# Side-chain swaps in an antibody Fv against a bacterial thiamine-binding protein domain-containing protein

The target is a thiamine-binding protein domain-containing protein from bacteria.

Target sequence: MSAMAFVSITPLGDGESVSCYVSRAVKVIKESGLEWQLTPMGTIIEGDRLEDVLAVINKASEILEECNRLSISIKIDYRRDRAGGLDKKVKSVLEKL

Starting Fv, with heavy (HC) and light (LC) chains each numbered sequentially: VH: EVQLVQSGAEVKKPGSSVKVSCKASGGSSSSFIVSWVRQAPGQGLEWMGGIVPFLGKLNYAQKFQGRVTITADESTSTAYMELSSLRSEDTAVYYCARKVYRYGLGTPAIFSWGQGTLVTVSS VL: NFMLTQPHSVSESPGKTVTISCTRSSGNIGFNYVYWYQQRPGSAPTTVIYRNDNRPSGVPDRFSGSIDSSSNSASLTISGLKTEDEADYYCQSSEYSSTHWVFGGGTKLTVL

Predicted structure:
């Protein structure tokens, strides 16, 4: 099984650097031990179960407690019939080039 | 590169306990996802248990249930495995395998192995 | 509650190709990631394949991994064999989380 999320967490209305907040959220994701990949538009997370991926996203938002308002975008691809979605989708496209 | 350093070899008497440590050093890029694996002389790898503290998951192999305790100390980046009621057949090399990160924009985590800790149980 | 079965030993000449199989007894091999570890005599295991078919940095590209759903198995393939490849090789998978591991019995590779 594989739950793969594309996540973007954006603080709203603060004067602080967005990259500082992104770095802290990404550190939580990194320390969770789930598979992950940083991209320019967000972070990809992959775990065995949907609940594990959602738990990591929740904790990443919680560590930004000084932010009164967060915009969180999450897209999830959930496959119950296989693992390996993170690498397999990219590899399949590259092989067809 | 993150290195996993385990505590040194130990000689124990039957009926006693041993506690093996596994510390990540050379960076702060390791998770607290840890498996403990042992290898008796001339034998294959045997999983003992594992912990994912972030998700509150802790599992032990049935063979070791009741004798093994696995913990993690985030402040020291150290994981521990304690095996009690030692017997001669517990003589083995004990390994930690920790999920570690590679440098880069999206380095997938892999398991790295500690150097191993020889535990000898003899009278 | 499942087993991973590997051949006890394989041997092949330098420069040739060897394939080590890892067959899952129940459940679908494709539902969980498969890892491959190399263990040289007297040394700790090291990861040579992660998440079915990926190589860690520093592992030569002559090492490859694959999954075959029809035979419910994983394979480690080593091409261009070198004497330094002589080691024990273990496959590993899990049921549904990274905390509950199952190892194959191990395969001794001899390079003659």
């Amino acid at each position: 099984m594989s739950a793969m999320a594309f996540v973007s967490i954006t603080p709203l209305g603060d004067g602080e650097s967005v990259s500082c907040y992104v770095s802290r959220a990404v550190k939580v994701i990194k320390e969770s031990g789930l598979e992950w990949q940083l991209t320019p538009m967000g972070t990809i997370i992959e775990g065995d179960r949907l609940e594990d991926v959602l738990a990591v996203i929740n904790k990443a938002s919680e560590i930004l407690e000084e932010c009164n308002r967060l915009s969180i975008s999450i897209k999830i691809d959930y496959r119950r019939d296989r693992a390996g979605g993170l690498d397999k989708k990219v590899k399949s496209v590259l092989e067809k080039l | 590169e993150v290195q996993l350093v385990q505590s040194g070899a130990e000689v124990k008497k039957p009926g006693s306990s041993v506690k093996v440590s596994c510390k990540a050093s050379g960076g702060s890029s390791s998770s607290f996802i840890v498996s403990w694996v042992r290898q008796a002389p001339g034998q294959g790898l045997e999983w003992m248990g594992g912990i994912v503290p972030f998700l509150g998951k802790l599992n032990y192999a049935q063979k070791f249930q009741g004798r093994v305790t696995i913990t993690a100390d985030e402040s020291t980046s150290t994981a521990y495995m304690e095996l009690s009621s030692l017997r001669s057949e517990d003589t083995a090399v004990y390994y930690c395998a920790r999920k570690v990160y590679r440098y880069g924009l999206g380095t997938p985590a892999i398991f790295s192995w500690g150097q191993g800790t020889l535990v000898t149980v003899s009278s | 509650n499942f087993m991973l079965t590997q051949p006890h030993s394989v041997s092949e000449s330098p420069g040739k190709t060897v394939t080590i199989s890892c067959t899952r007894s129940s459940g679908n091999i494709g539902f969980n990631y498969v890892y491959w570890y190399q263990q040289r005599p007297g040394s700790a295991p090291t990861t040579v394949i992660y998440r079915n078919d990926n190589r860690p940095s520093g592992v030569p590209d002559r090492f490859s991994g694959s999954i075959d759903s029809s035979s419910n198995s994983a394979s480690l393939t080593i091409s261009g064999l070198k004497t330094e490849d002589e080691a024990d090789y273990y496959c590993q998978s899990s049921e549904y989380s990274s905390t509950h591991w199952v190892f194959g019995g191990g395969t001794k590779l001899t390079v003659l």

All structures and effects on binding described here are computed predictions, not measurements.

## HC T107N and LC F31S

The predicted verdict on HC T107N with LC F31S is an improved binder. LC F31 lies against target D81 and R82; serine trades that packing for a hydrogen bond to the D81 backbone and keeps the main-chain bond to target M1. A small polar residue may suit this charged loop, although HC 107, which grazes target W36 before and after, could also contribute. This mutant becomes the reference, the design on which further swaps are made.

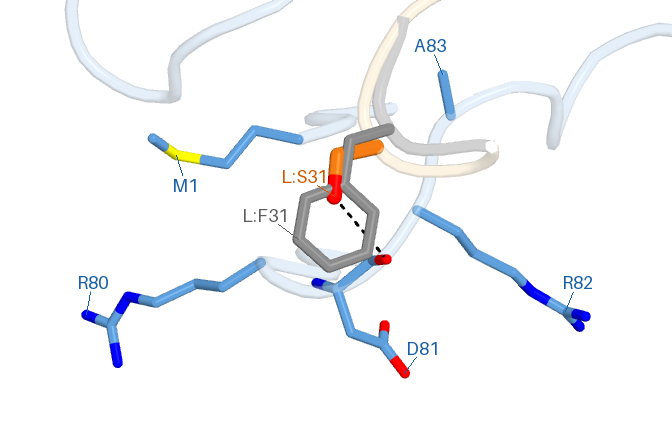
LC F31S beside target M1, D81 and R82, with the old side chain gray, the new one orange and target residues blue. Only one of the repeated predictions is pictured each time, with dashes for its possible hydrogen bonds; a bond that most other predictions lack is treated as absent in the text.

## HC L55R, HC K99R and LC S97H

The bottom line on HC L55R, HC K99R and LC S97H is far poorer predicted binding. In the reference, HC L55 rests on target D52, HC K99 bonds to the target G33 backbone and pairs with target E35, and LC S97 skims target D48. The mutant cannot be placed reliably, so its contacts offer no explanation. The reference stands.

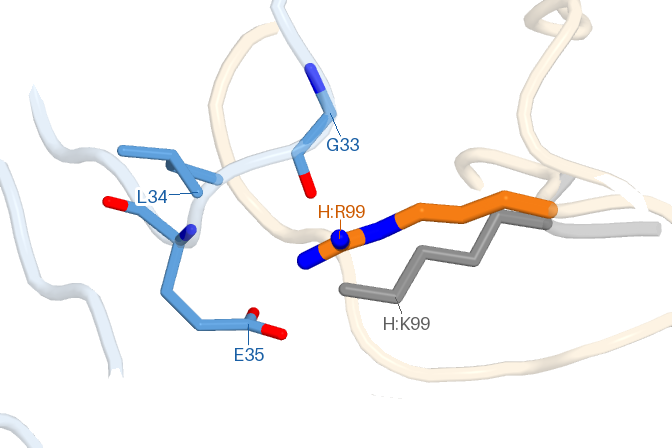
HC K99R, overlaid on the reference pose, near target G33, L34 and E35.

## HC Y101F and HC L105D

Relative to the reference, HC Y101F with HC L105D leaves the modelled association essentially unaltered. The HC 101 ring still meets target K30 but, lacking a hydroxyl, no longer bonds to its backbone. Aspartate at HC 105 loses leucine's main-chain bond to target L38. Both swaps may be harmless, or their effects may cancel; neither is kept.

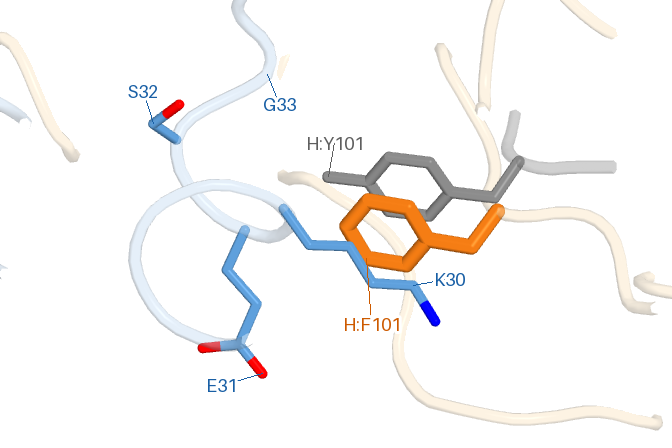
HC Y101F alongside target K30 through G33.

## HC G106V, HC P108R and LC Y33L

Once HC G106V, HC P108R and LC Y33L are introduced, the predicted interaction strengthens. HC P108 hardly reaches target E35, whereas arginine lies along target E35 and L86, bonds to the W36 backbone and forms a salt bridge with D87. Nearby, HC N107 and HC A109 gain bonds from their backbones to target W36 and E35, respectively, while HC 106 stays in light contact.

LC L33 still touches target A83 but gives up tyrosine's hydrogen bonds to target E46 and G84. A long cation on an acidic patch plausibly explains the gain, though no swap is isolated. All three are carried forward.

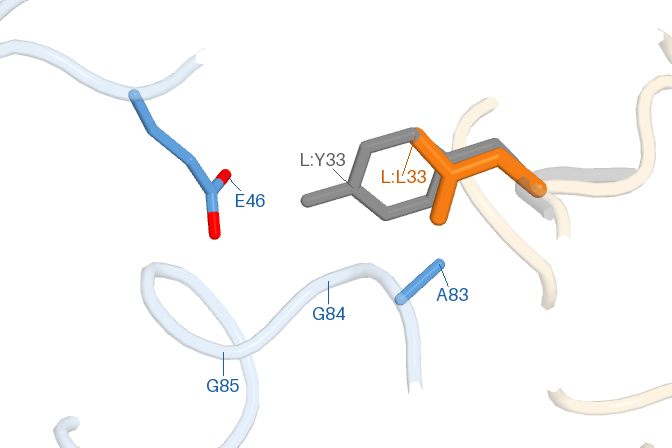
LC Y33L near target E46, A83 and G84.

## LC S31Y and LC Y96W

With LC S31Y and LC Y96W, binding is expected to stay level with the reference. LC Y31 adds packing against target D81, and LC 96 exchanges a glancing contact with target D48 for packing against target M1. The extra aromatic surface brings no evident benefit on these loops, and the reference is retained.

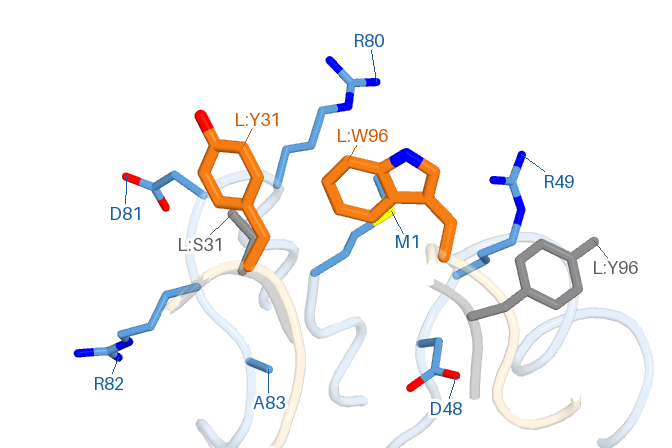
LC S31Y and LC Y96W with target M1, D48, R49 and D81.

## HC Y101F

In this binder, HC Y101F alone boosts predicted binding. Tyrosine contacts target K30, G33 and W36 and bonds to the G33 and L34 backbones; phenylalanine instead settles against G33, L34 and E35. HC Y103 takes over target K30 and W36, and HC S30 reaches target E31.

Losing the hydroxyl apparently lets the neighboring rings pack better. The earlier neutral result may reflect either the accompanying HC L105D or the different background. The swap is kept.

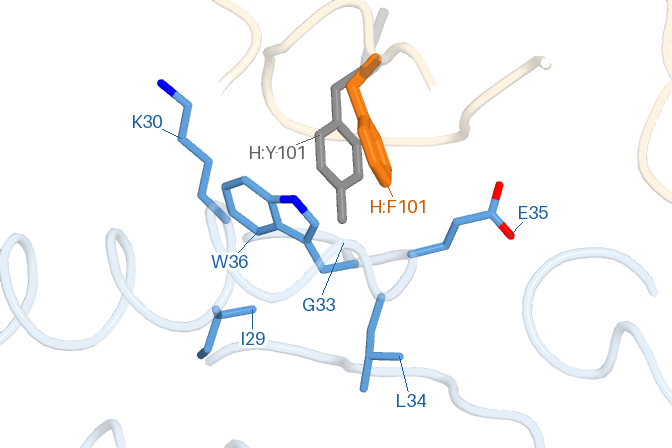
HC Y101F among target K30, G33, L34, E35 and W36.

## HC V52N, HC A109S and LC T99Y

For HC V52N, HC A109S and LC T99Y, the computed verdict is an impaired binder. HC N52 gains a hydrogen bond to the target S32 backbone and HC S109 adds one to target E35, while LC 99 makes no lasting contact. However, HC S30 leaves target E31, and HC Y103 leaves target K30 and W36. The new bonds, which must compete with water, may not repay the lost packing. The mutant is set aside.

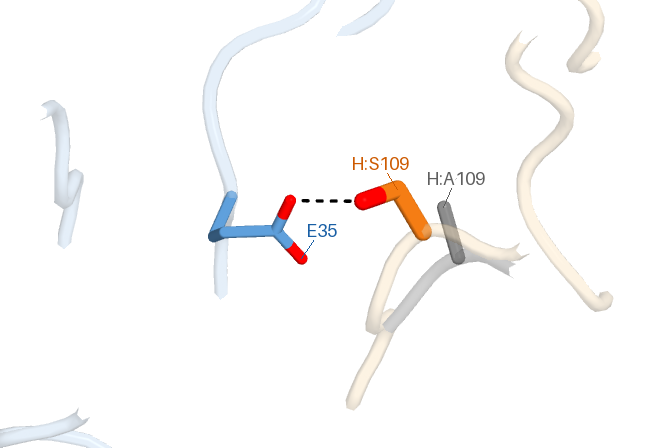
HC A109S next to target E35.

## LC Y96S and LC T99Y

The net result of LC Y96S with LC T99Y is about the same predicted binding. Neither original residue engages the target steadily. LC S96 now meets target M1, LC Y99 lies on target R49 and bonds to target D52, and HC K57 gains a salt bridge with target E51. The added contacts do not explain the level outcome, and the reference stays.

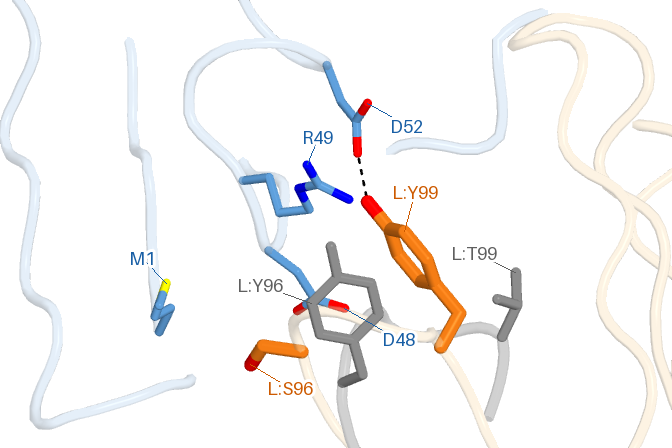
LC Y96S and LC T99Y with target M1, D48, R49 and D52.

## LC N54D and LC S98N

Compared with the reference, LC N54D with LC S98N weakens the predicted association. Aspartate turns the LC 54 hydrogen bond with target K91 into a salt bridge, but also brings negative charge close to target D87. LC 98 loses its bonds to target D48, and HC F101 and HC Y103 shed some packing. Repulsion may outweigh the new ion pair, though these other losses could matter too. Neither swap is kept.

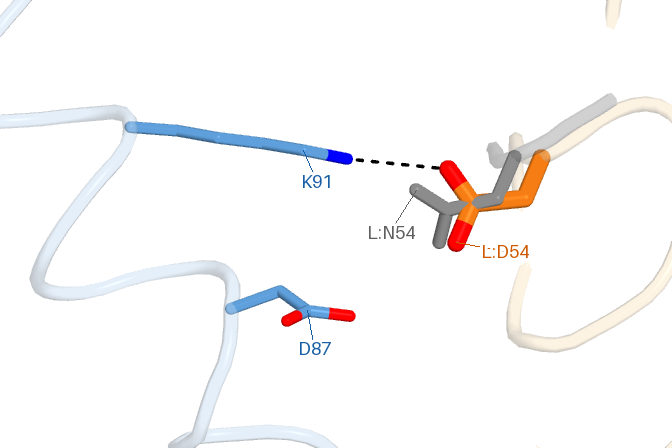
LC N54D near target D87 and K91.

## HC F54L, HC F101Y and LC L33Y

Once HC F54L, HC F101Y and LC L33Y are in place, the modelled interaction weakens sharply. HC F54 spans the target's helical residues V28, E31, S32, V56 and K59; the smaller leucine loses E31, V56 and a backbone bond to K59. HC Y101 reverses a favorable swap and leaves target L34 and E35. LC Y33 recovers its bonds to target E46 and G84, seemingly too little to offset the poorer packing. The reference is unchanged.

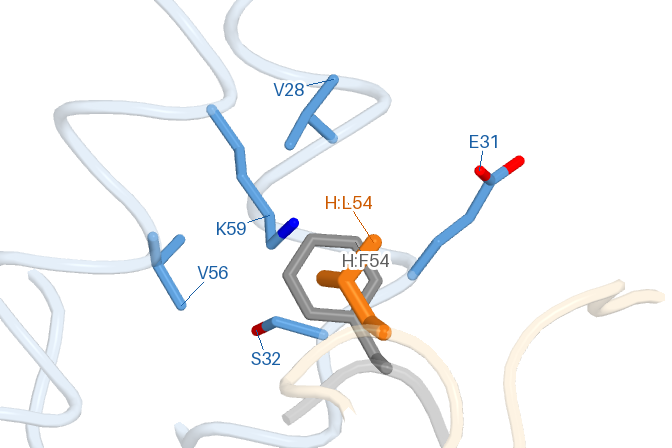
HC F54L against target V28, E31, S32, V56 and K59.

## HC S30T, LC N52D and LC Y96S

With HC S30T, LC N52D and LC Y96S, binding is expected to increase over the reference. LC 52, previously without a steady partner, forms a salt bridge with target K88. HC 30 withdraws from target K30 and E31, and LC S96 only brushes target R49. The ion pair is the likeliest cause, since no like-charge conflict accompanies it as at LC 54, but it is not tested alone. All three swaps enter the reference.

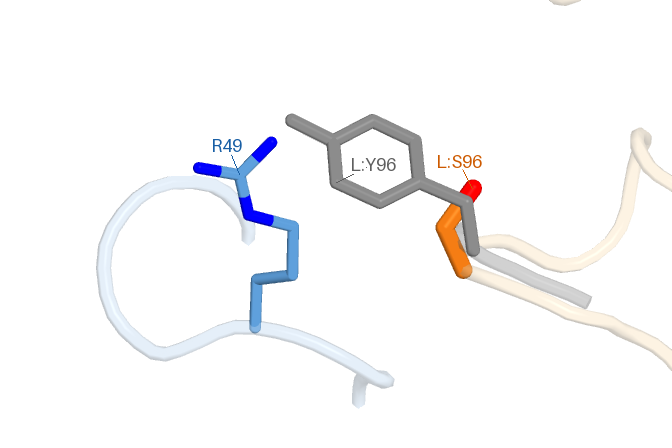
LC Y96S beside target R49.

## HC I33V, HC A109G and LC S98A

In this binder, HC I33V, HC A109G and LC S98A together do not appreciably alter predicted binding. HC V33 loosens the contact with target G33, while HC G109 preserves the backbone bond to target E35, which needs no side chain. LC A98 loses its backbone bond to target D48, but LC S97 supplies one, perhaps compensating. The swaps are not adopted.

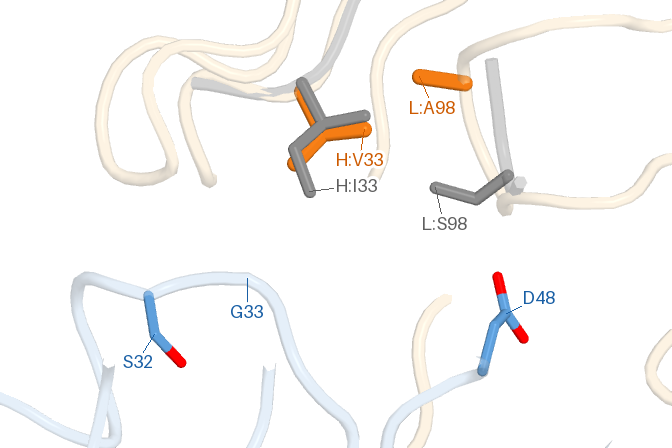
HC I33V and LC S98A with target S32, G33 and D48.

## HC Y103D and LC N28R

The predicted verdict on HC Y103D with LC N28R is a weaker binder. HC Y103 covers target K30 and W36, whereas aspartate scarcely reaches K30. The HC N107 side chain also loses its bond to the target W36 backbone, and HC R108 its packing against target E35. Because LC 28 has no stable contact in either form, the missing ring is the more probable cause. The reference holds.

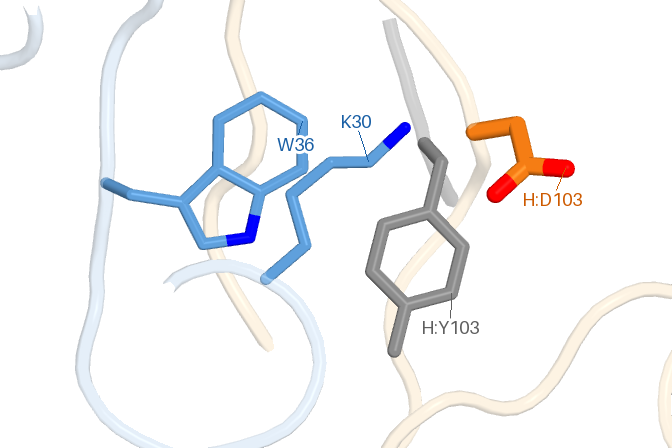
HC Y103D near target K30 and W36.

## HC N107M, HC A109R and LC G30Y

The bottom line on HC N107M, HC A109R and LC G30Y is much poorer computed binding. HC R109 gains a salt bridge with target E35, and LC Y30 lies against target D81 and R82. Yet methionine cannot reproduce asparagine's side-chain bond to the target W36 backbone, HC F101 leaves target L34 and E35, and HC Y103 leaves target K30. The added bulk may disturb the fit of CDR-H3, and the mutant is dropped.

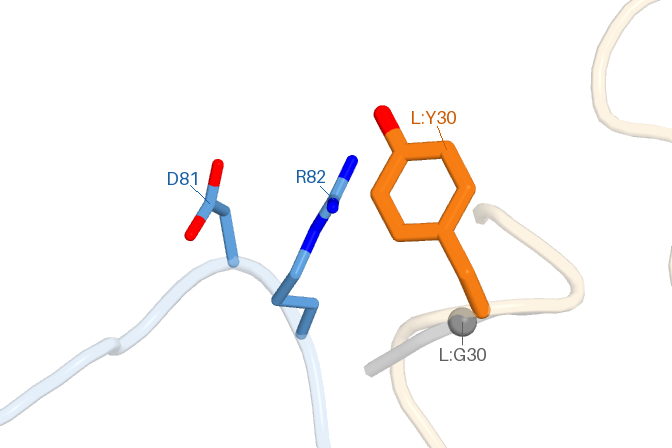
LC G30Y beside target D81 and R82.

## HC R108I, LC R51H and LC N54W

Relative to the reference, HC R108I, LC R51H and LC N54W greatly weaken the predicted association. Isoleucine keeps some packing but loses the HC 108 salt bridge to target D87 and hydrogen bonds to target W36 and Q37. LC R51 pairs with target E35, E46 and D87; histidine offers only hydrogen bonds to E35 and D87.

LC W54 contacts target D87 and K91, while HC K99 loses its bridge to target E35 and HC L105 its bond to target L38. Stripping cations from this acidic surface probably accounts for much of the decline. None of the swaps is kept.

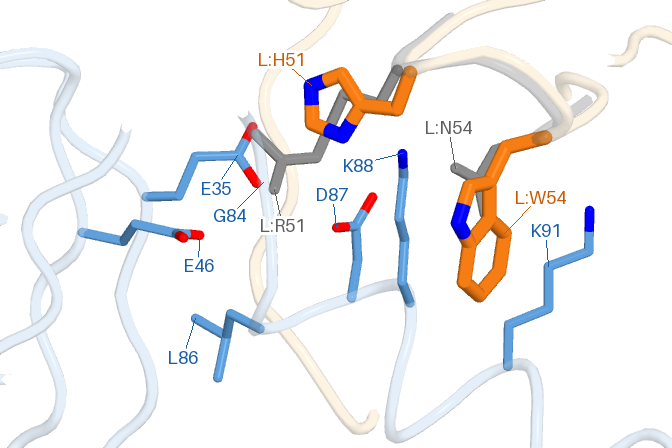
LC R51H and LC N54W among target E35, E46, D87 and K91.

## The resulting design

The best design overall carries HC S30T, Y101F, G106V, T107N and P108R with LC F31S, Y33L, N52D and Y96S. It is predicted to bind far better than the starting Fv, with moderate confidence in the modelled interface.

Final sequence: VH: EVQLVQSGAEVKKPGSSVKVSCKASGGSSTSFIVSWVRQAPGQGLEWMGGIVPFLGKLNYAQKFQGRVTITADESTSTAYMELSSLRSEDTAVYYCARKVFRYGLVNRAIFSWGQGTLVTVSS VL: NFMLTQPHSVSESPGKTVTISCTRSSGNIGSNLVYWYQQRPGSAPTTVIYRDDNRPSGVPDRFSGSIDSSSNSASLTISGLKTEDEADYYCQSSESSSTHWVFGGGTKLTVL

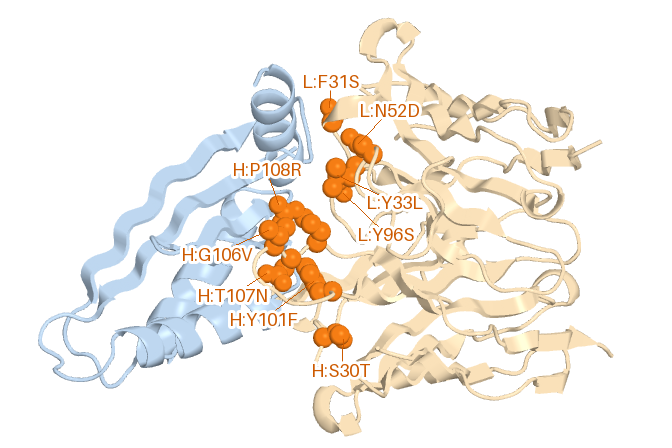
The final complex, with the target pale blue, the binder pale orange and side chains that differ from the start as orange spheres.

## What the target favors

The predictions favor a CDR-H3 that follows the target strand from E35 to L38, with backbone bonds from HC 105, 107 and 109. They prefer phenylalanine at HC 101, an aromatic ring at HC 103, asparagine at HC 107 and alanine or glycine at HC 109, along with phenylalanine at HC 54 against the target helices. Apart from HC 101, these preferences are inferred from combined swaps.

The favored charges mirror the target: cations at HC 99, HC 108 and LC 51 face the patch formed by target E35, E46 and D87, while aspartates at LC 52 and LC 53 meet target K88 and K91. Neutral asparagine appears preferable at LC 54, near both target D87 and K91.

The predictions argue against removing those cations, shrinking the central rings or crowding HC 107 and 109. Extra contacts from LC 96 and 99 appear to offer little, and a new hydrogen bond or salt bridge seems a poor trade when it displaces aromatic packing.